Mutating a nanobody against a MarR family regulator

The target was a MarR family transcriptional regulator from Burkholderiales: MTTQPEKNSAYLKFLNLVKALREMPTFPVMDATEERLLHHLESAWMAGKQVTVLEAMQLDAETSPATVHRRLKTLRKKGLITLTVDESDNRVKYVSATALATEYFAQLNNALIAATKGT

The starting nanobody (VHH), numbered sequentially along its chain, was: QVQLQESGGGLVQAGGSLRLSCAVSGSSFSSYLFGWYRQAPGKQREFVASITTSGTTYYRDSVKGRFTISRDNAKNTVYLQMNSLKPEDTAVYYCNALRAPRSETEEAENYWGQGTQVTVSS

Modelled complex:
Amino acid sequence: MTTQPEKNSAYLKFLNLVKALREMPTFPVMDATEERLLHHLESAWMAGKQVTVLEAMQLDAETSPATVHRRLKTLRKKGLITLTVDESDNRVKYVSATALATEYFAQLNNALIAATKGT
Amino acid sequence: QVQLQESGGGLVQAGGSLRLSCAVSGSSFSSYLFGWYRQAPGKQREFVASITTSGTTYYRDSVKGRFTISRDNAKNTVYLQMNSLKPEDTAVYYCNALRAPRSETEEAENYWGQGTQVTVSS
């Protein structure tokens, strides 16, 4: 006698929802380095940190500062981050999430919540 | 090109209300995501609220339940209704318009207004 497979694995639901989210035309395509950098930034922002461009270039010790700087530029061009100049020192620039990045992470959170509801 | 002009700021006592308006000129109002950001002296500009092209809204936790973002596509205007204002809400409030690139070769469009001052006295 065979049993039916478990229907609604939360993990599989989450993977499918994230795949669907990543394919929406609303969000720009990110390469692996861009996505990793954006998630590092989100972690710092959620911890209440203001992140300067110089600090962002040091978030991943395994990635060269030049590579991170190029990925900050591409994330900005894709509309996922913006740079804001410190009011008191115009040599300091902060990396901030845009409304698009905020929506992206909110939808990831919604996907996780949806995946954990019932089976 | 899109231009944003905020209005409706001012001085209000704690517990009071204000409605900010953001007049949007230029083409294709309905295709933009809009947001409100704020910046207090000596602090980084921070997210307050955003509204998608489909009308879905997102809020900073500290303003959720007190602030409401809305858009009126017929009037090309974005609003921020601010209720139960607190002294910590004191800041310059900025309107933002964002449109993601439609292809790998295009850049995002990201426009800011000049800001409007909101001051909440205790």

All structures and binding outcomes here were predicted from computer models, and none was measured.

1. Carrying Glu107Asp in CDR3, the binder was predicted to bind the target less readily. The mutation kept the negative charge and shortened the side chain by one carbon. Neither version could be placed reliably on the target, so no contacts explained the drop. The starting sequence remained the working design.

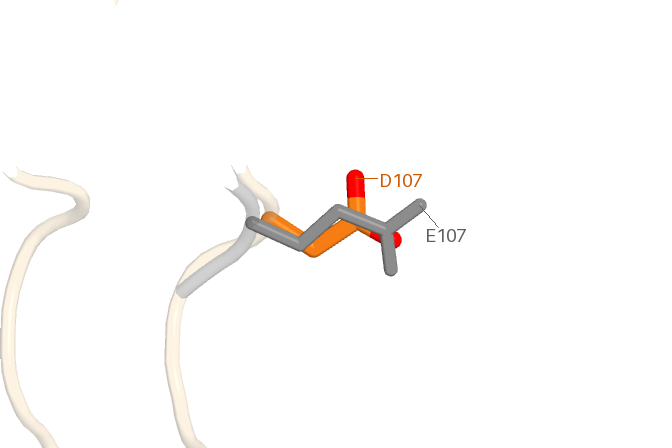
Glu107Asp with the old binder laid onto the new pose and no target residue near enough to draw; close-ups show the old side chain in gray, the new in orange and target residues in blue. The close-ups each come from a single predicted structure, whose polar contacts are dashed; only those that persist from model to model count as bonds in the text.

2. With Pro101Ile, also in CDR3, the binder was expected to grip the target worse. Isoleucine replaced a ring that restrains the backbone with a branched hydrophobic side chain. The binding arrangement was again uncertain both before and after, leaving the cause open, and proline stayed.

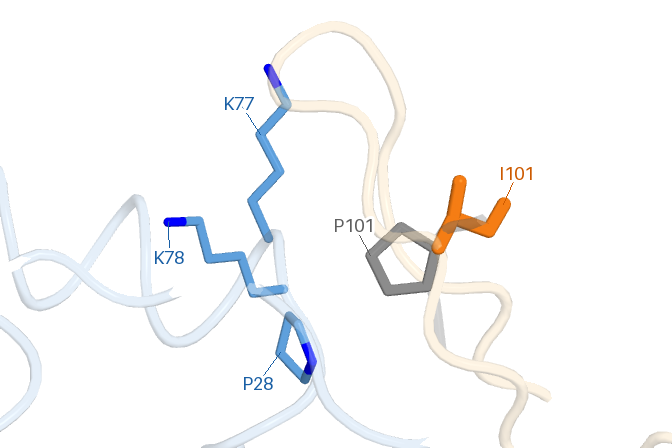
Pro101Ile, shown with target Pro28, Lys77 and Lys78.

3. Thr56Arg, in CDR2, was predicted to stabilize the complex. With threonine the binder had no dependable placement, whereas with arginine it settled into one, the new side chain just grazing target Gln107. So faint a contact hardly explained the gain, though a long, positive side chain may have suited a helix that also carries target Glu103. This became the working design.

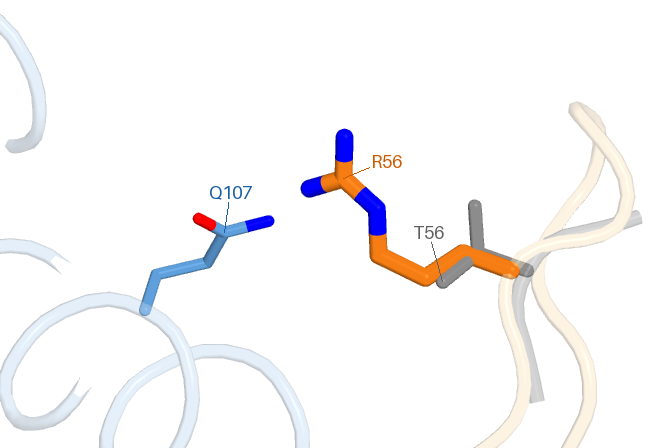
Thr56Arg, shown with target Gln107.

4. Against the target, the Pro101Arg form performed worse than the working design in the predictions. The binder's proline had rested against target Lys78, and with arginine the placement became uncertain. A positive charge may have been unwelcome so near a lysine. The mutation was dropped.

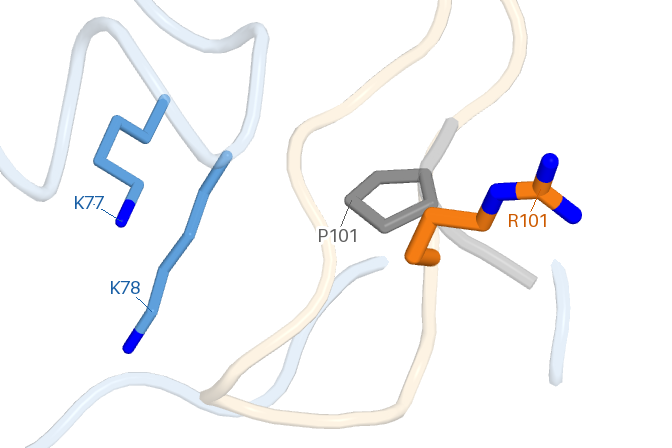
Pro101Arg, shown with target Lys77 and Lys78.

5. Judged against the working design, Asn110Val in CDR3 conferred greatly diminished predicted binding. The asparagine had only brushed target Thr82, yet the valine variant could not be positioned with confidence. That light contact did not account for so large a loss, and a role for asparagine in shaping the loop was only a possibility. Asn110 was kept.

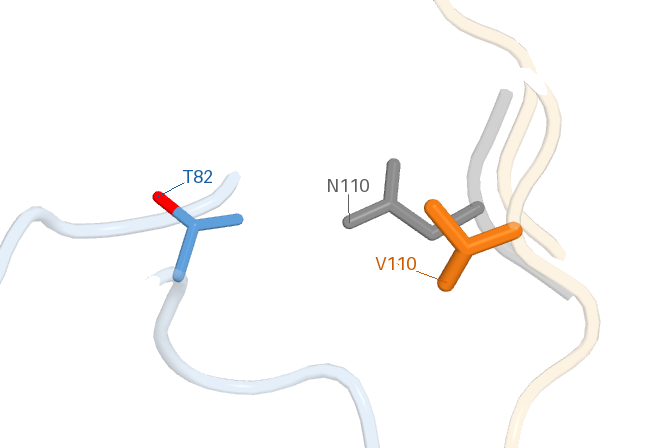
Asn110Val, shown with target Thr82.

6. Given Arg56Asn, the binder was predicted to bind far less readily. The arginine's light touch on target Gln107 gave way to a complex with no settled arrangement. Asparagine, like the original threonine, is short and neutral, which suggested that this CDR2 position needed length, positive charge or both. Arginine stayed.

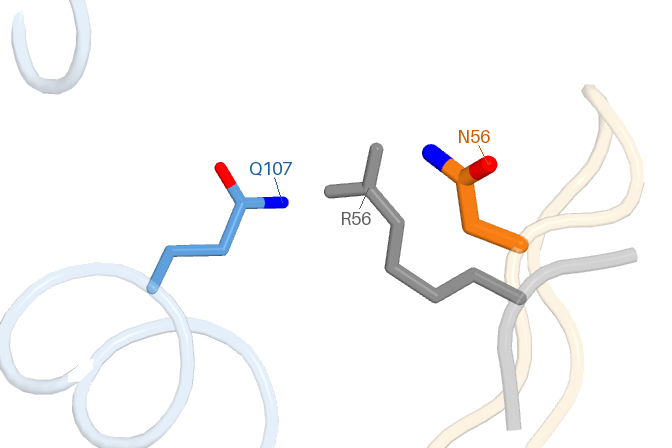
Arg56Asn, shown with target Gln107.

7. With Ala108Ile in CDR3, the modelled grip on the target was much worse. The alanine's backbone had formed a hydrogen bond with the backbone of target Lys77, and the variant had no reliable placement. Such a bond requires the two chains to come close, so a bulky, branched side chain may have been hard to accommodate. The working design was unchanged.

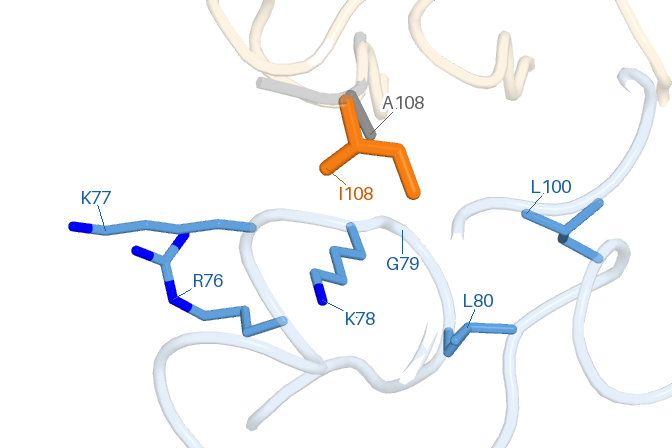
Ala108Ile with the variant laid onto the earlier design's pose, shown with target Arg76, Lys77, Lys78, Gly79, Leu80 and Leu100.

8. The predicted outcome of Ser50Glu, in CDR2, was a strongly destabilized complex. The serine had sat against target Ala99, while the glutamate variant found no convincing position. The mutation probably put a charge against a small nonpolar side chain, on a helix already bearing the negative target Glu103. It was discarded.

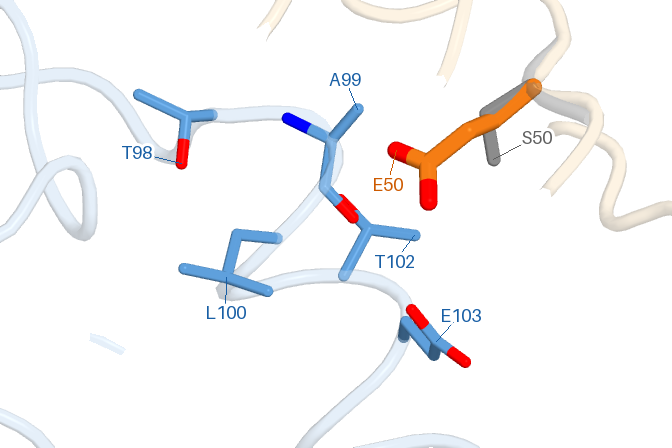
Ser50Glu with the variant laid onto the earlier design's pose, shown with target Thr98, Ala99, Leu100, Thr102 and Glu103.

9. The Ala108Ser form was computed to perform far worse than the working design. As with isoleucine, a backbone hydrogen bond to target Lys77 gave way to an uncertain placement. Serine adds only a hydroxyl, so bulk was an incomplete explanation. The position seemed to need a side chain both small and nonpolar, or alanine's particular backbone preferences, and alanine was retained.

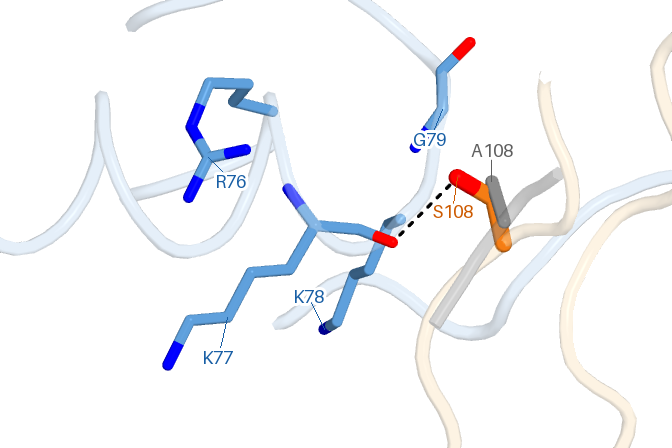
Ala108Ser, shown with target Arg76, Lys77, Lys78 and Gly79.

10. Compared with the working design, Ser50Trp conferred greatly improved predicted binding. Where serine had reached only target Ala99, tryptophan lay across Thr98, Ala99 and Thr102. Those small side chains plausibly left room for a broad ring and offered it methyl groups to cover, which would also fit the poor result with glutamate.

Contacts changed elsewhere too. The binder's framework Gln44 left target Gln50 and Tyr94, hydrogen-bonded to the backbone of target Val85 and leaned on target Glu87, which lost its hydrogen bond to binder Gln39. Binder Arg56 came to lie against target Glu103. The working design now held Ser50Trp/Thr56Arg.

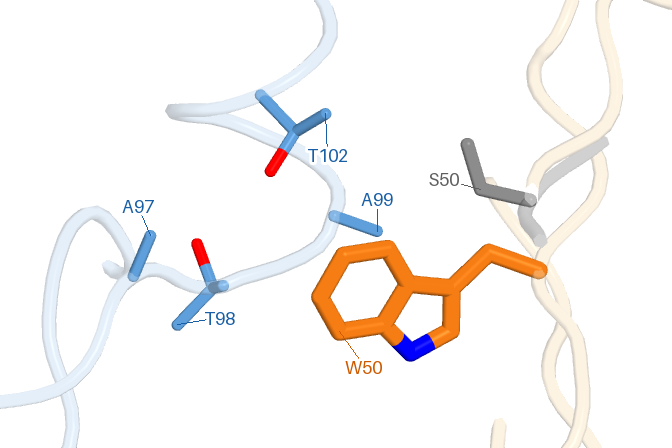
Ser50Trp, shown with target Ala97, Thr98, Ala99 and Thr102.

11. Bearing Tyr58Asn in CDR2, the binder was expected to bind much less readily. The tyrosine had pressed against target Thr102 and hydrogen-bonded to target Glu103, and without it the binder could not be placed securely. Asparagine can form hydrogen bonds, but it probably lacked the reach and flat surface needed here. Tyrosine stayed.

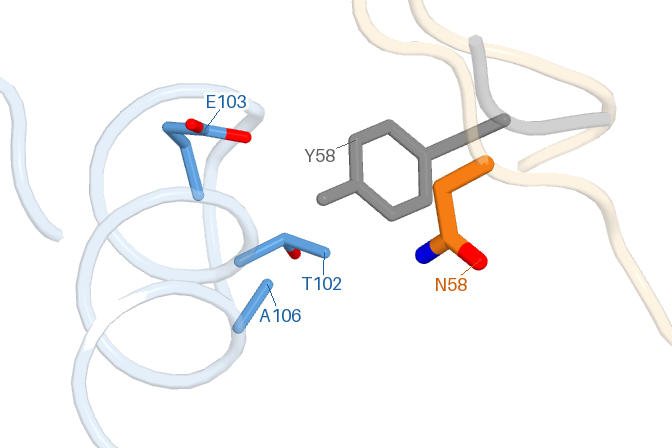
Tyr58Asn, shown with target Thr102, Glu103 and Ala106.

12. With Glu104Asp in CDR3, the binder was predicted to grip the target about the same. The glutamate had made no consistent contact, and the aspartate only skimmed target Val29. Shortening a peripheral side chain while keeping its charge apparently mattered little. The working design kept glutamate.

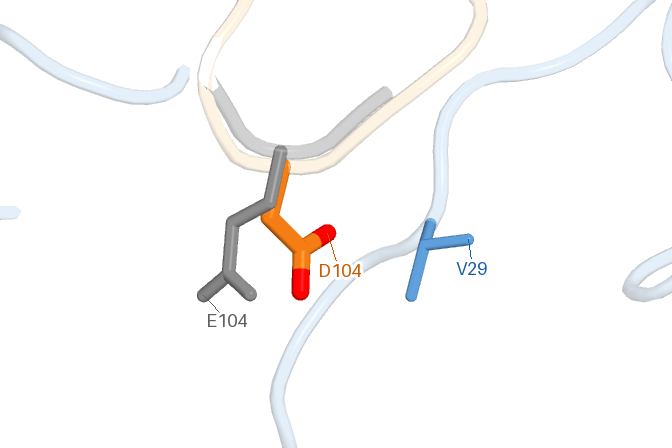
Glu104Asp, shown with target Val29.

13. Arg56Gln sharply destabilized the modelled complex. By this step the binder's arginine both lay against target Glu103 and formed a salt bridge with it, whereas the glutamine variant had no trustworthy placement. Glutamine is longer than asparagine or threonine but just as neutral. Together these results pointed to the positive charge, probably helped by arginine's reach, and Arg56 was retained.

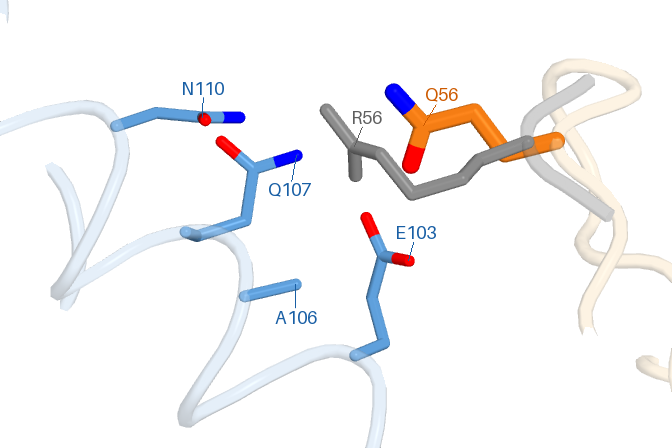
Arg56Gln, shown with target Glu103, Ala106, Gln107 and Asn110.

14. Against the target, the Trp50Val form fared far worse than the working design in the predictions. Valine still touched target Ala99 and Thr102 but lost Thr98, and the binder shifted. Its Leu33 came off target Leu100, and its Gln44 gave up target Val85 and Glu87 to return to target Gln50.

New contacts, a hydrogen bond from binder Tyr37 to the backbone of target Ala99 and binder Phe47 resting on target Thr102, evidently did not compensate. Being hydrophobic seemed insufficient at position 50, where the breadth of the ring probably held the binder in place. Tryptophan stayed.

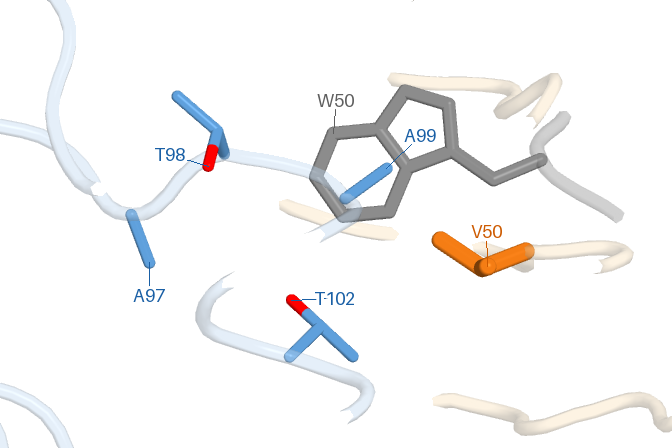
Trp50Val, shown with target Ala97, Thr98, Ala99 and Thr102.

15. Judged against the working design, Pro101Asn conferred improved predicted binding. The proline had nestled against target Pro28 and Lys78, while the asparagine made no lasting contact of its own. Instead, the neighbouring binder Arg102 gained a hydrogen bond to the backbone of target Met24 and settled against target Pro25. Binder Arg56 traded its close packing with target Glu103 for contact with target Ala106, keeping the salt bridge.

The benefit therefore looked indirect, perhaps coming from a rearranged CDR3. Removing proline was unlikely to be the whole reason, since isoleucine and arginine had both done worse, albeit in earlier designs. A small, neutral, polar residue may have suited the loop better. The mutation joined the working design.

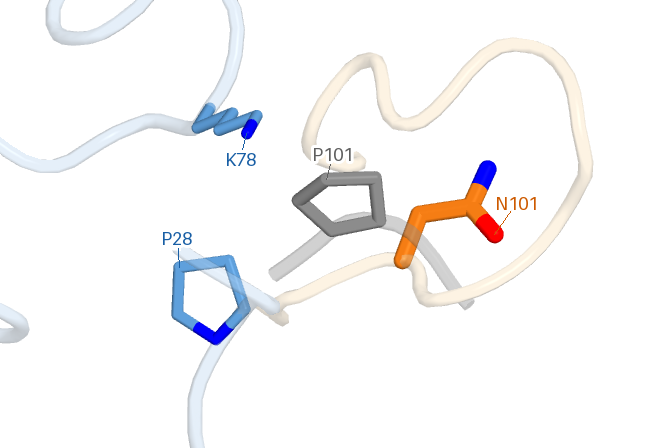
Pro101Asn, shown with target Pro28 and Lys78.

16. Carrying Tyr58Lys, the binder was predicted to bind far less readily. The tyrosine had rested on target Thr102, but lysine found no steady partner, even with target Glu103 nearby. Binder Arg56 lost its salt bridge to that glutamate, Trp50 lost target Thr98, and Gln44 lost its hydrogen bond to target Val85.

New hydrogen bonds, from binder Thr52 and Ser54 to target Glu103 and from the binder's Ser31 backbone to target Thr26, did not offset this. Taken with the asparagine result, it suggested that the aromatic ring helped seat the surrounding interface. Tyr58 was kept.

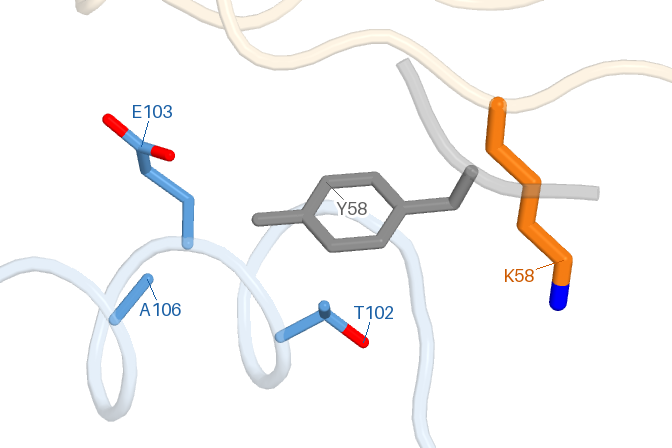
Tyr58Lys, shown with target Thr102, Glu103 and Ala106.

17. With Thr105Leu in CDR3, the expected grip on the target was much worse. The threonine's backbone had hydrogen-bonded to target Lys77, and the leucine variant had no well-defined placement. Leucine has the same backbone groups, so the contact alone did not explain the loss; the larger, nonpolar side chain may have altered the loop's shape. The mutation was dropped.

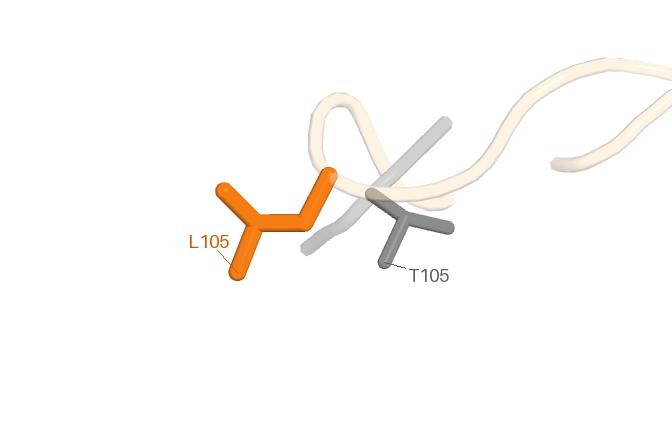
Thr105Leu, with no target residue close enough to be drawn.

The best design overall was the one from step 15, Ser50Trp/Thr56Arg/Pro101Asn. It was predicted to bind far better than the start, with a confidently modelled interface.

Its sequence was: QVQLQESGGGLVQAGGSLRLSCAVSGSSFSSYLFGWYRQAPGKQREFVAWITTSGRTYYRDSVKGRFTISRDNAKNTVYLQMNSLKPEDTAVYYCNALRANRSETEEAENYWGQGTQVTVSS

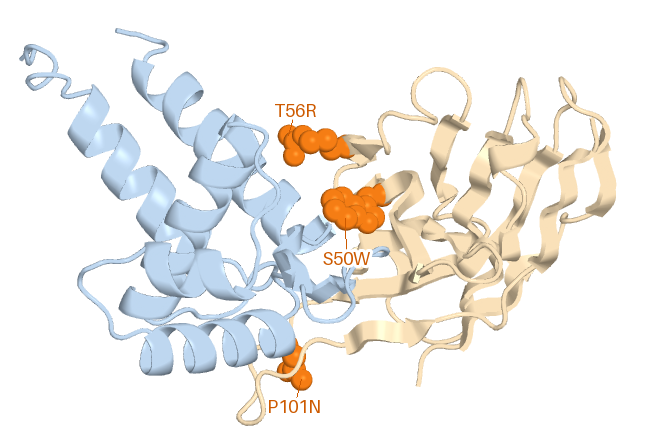
The whole final complex, with the target in pale blue, the binder in pale orange and the side chains that differ from the start as orange spheres.

On the target helix running from Ala99 through Ala106, the predictions favored broad rings and a well-placed positive charge from CDR2. The binder needed Trp50 over target Thr98, Ala99 and Thr102, Tyr58 against target Thr102, and Arg56 pairing with target Glu103. Supporting contacts, never mutated directly, came from binder Leu33 on target Ala99 and Leu100, Thr52 on target Glu103, and Gln44 on target Val85.

Around target Lys77 and Lys78, the predictions favored keeping the CDR3 residues that made backbone hydrogen bonds, the small polar Thr105 and the small nonpolar Ala108. Beside them, binder Glu106 formed a salt bridge with target Lys78, and Glu107 lay against target Lys77. Asparagine was preferred at binder position 101, with Ala100 and Arg102 engaging the target loop from Met24 to Pro28.

The changes to avoid, by these predictions, were small or acidic residues at binder position 50, neutral polar ones at 56, loss of the ring at 58, isoleucine or arginine at 101, leucine at 105 and even modest enlargement at 108. Glu107 and Asn110 were also better left alone, for reasons the contacts did not reveal.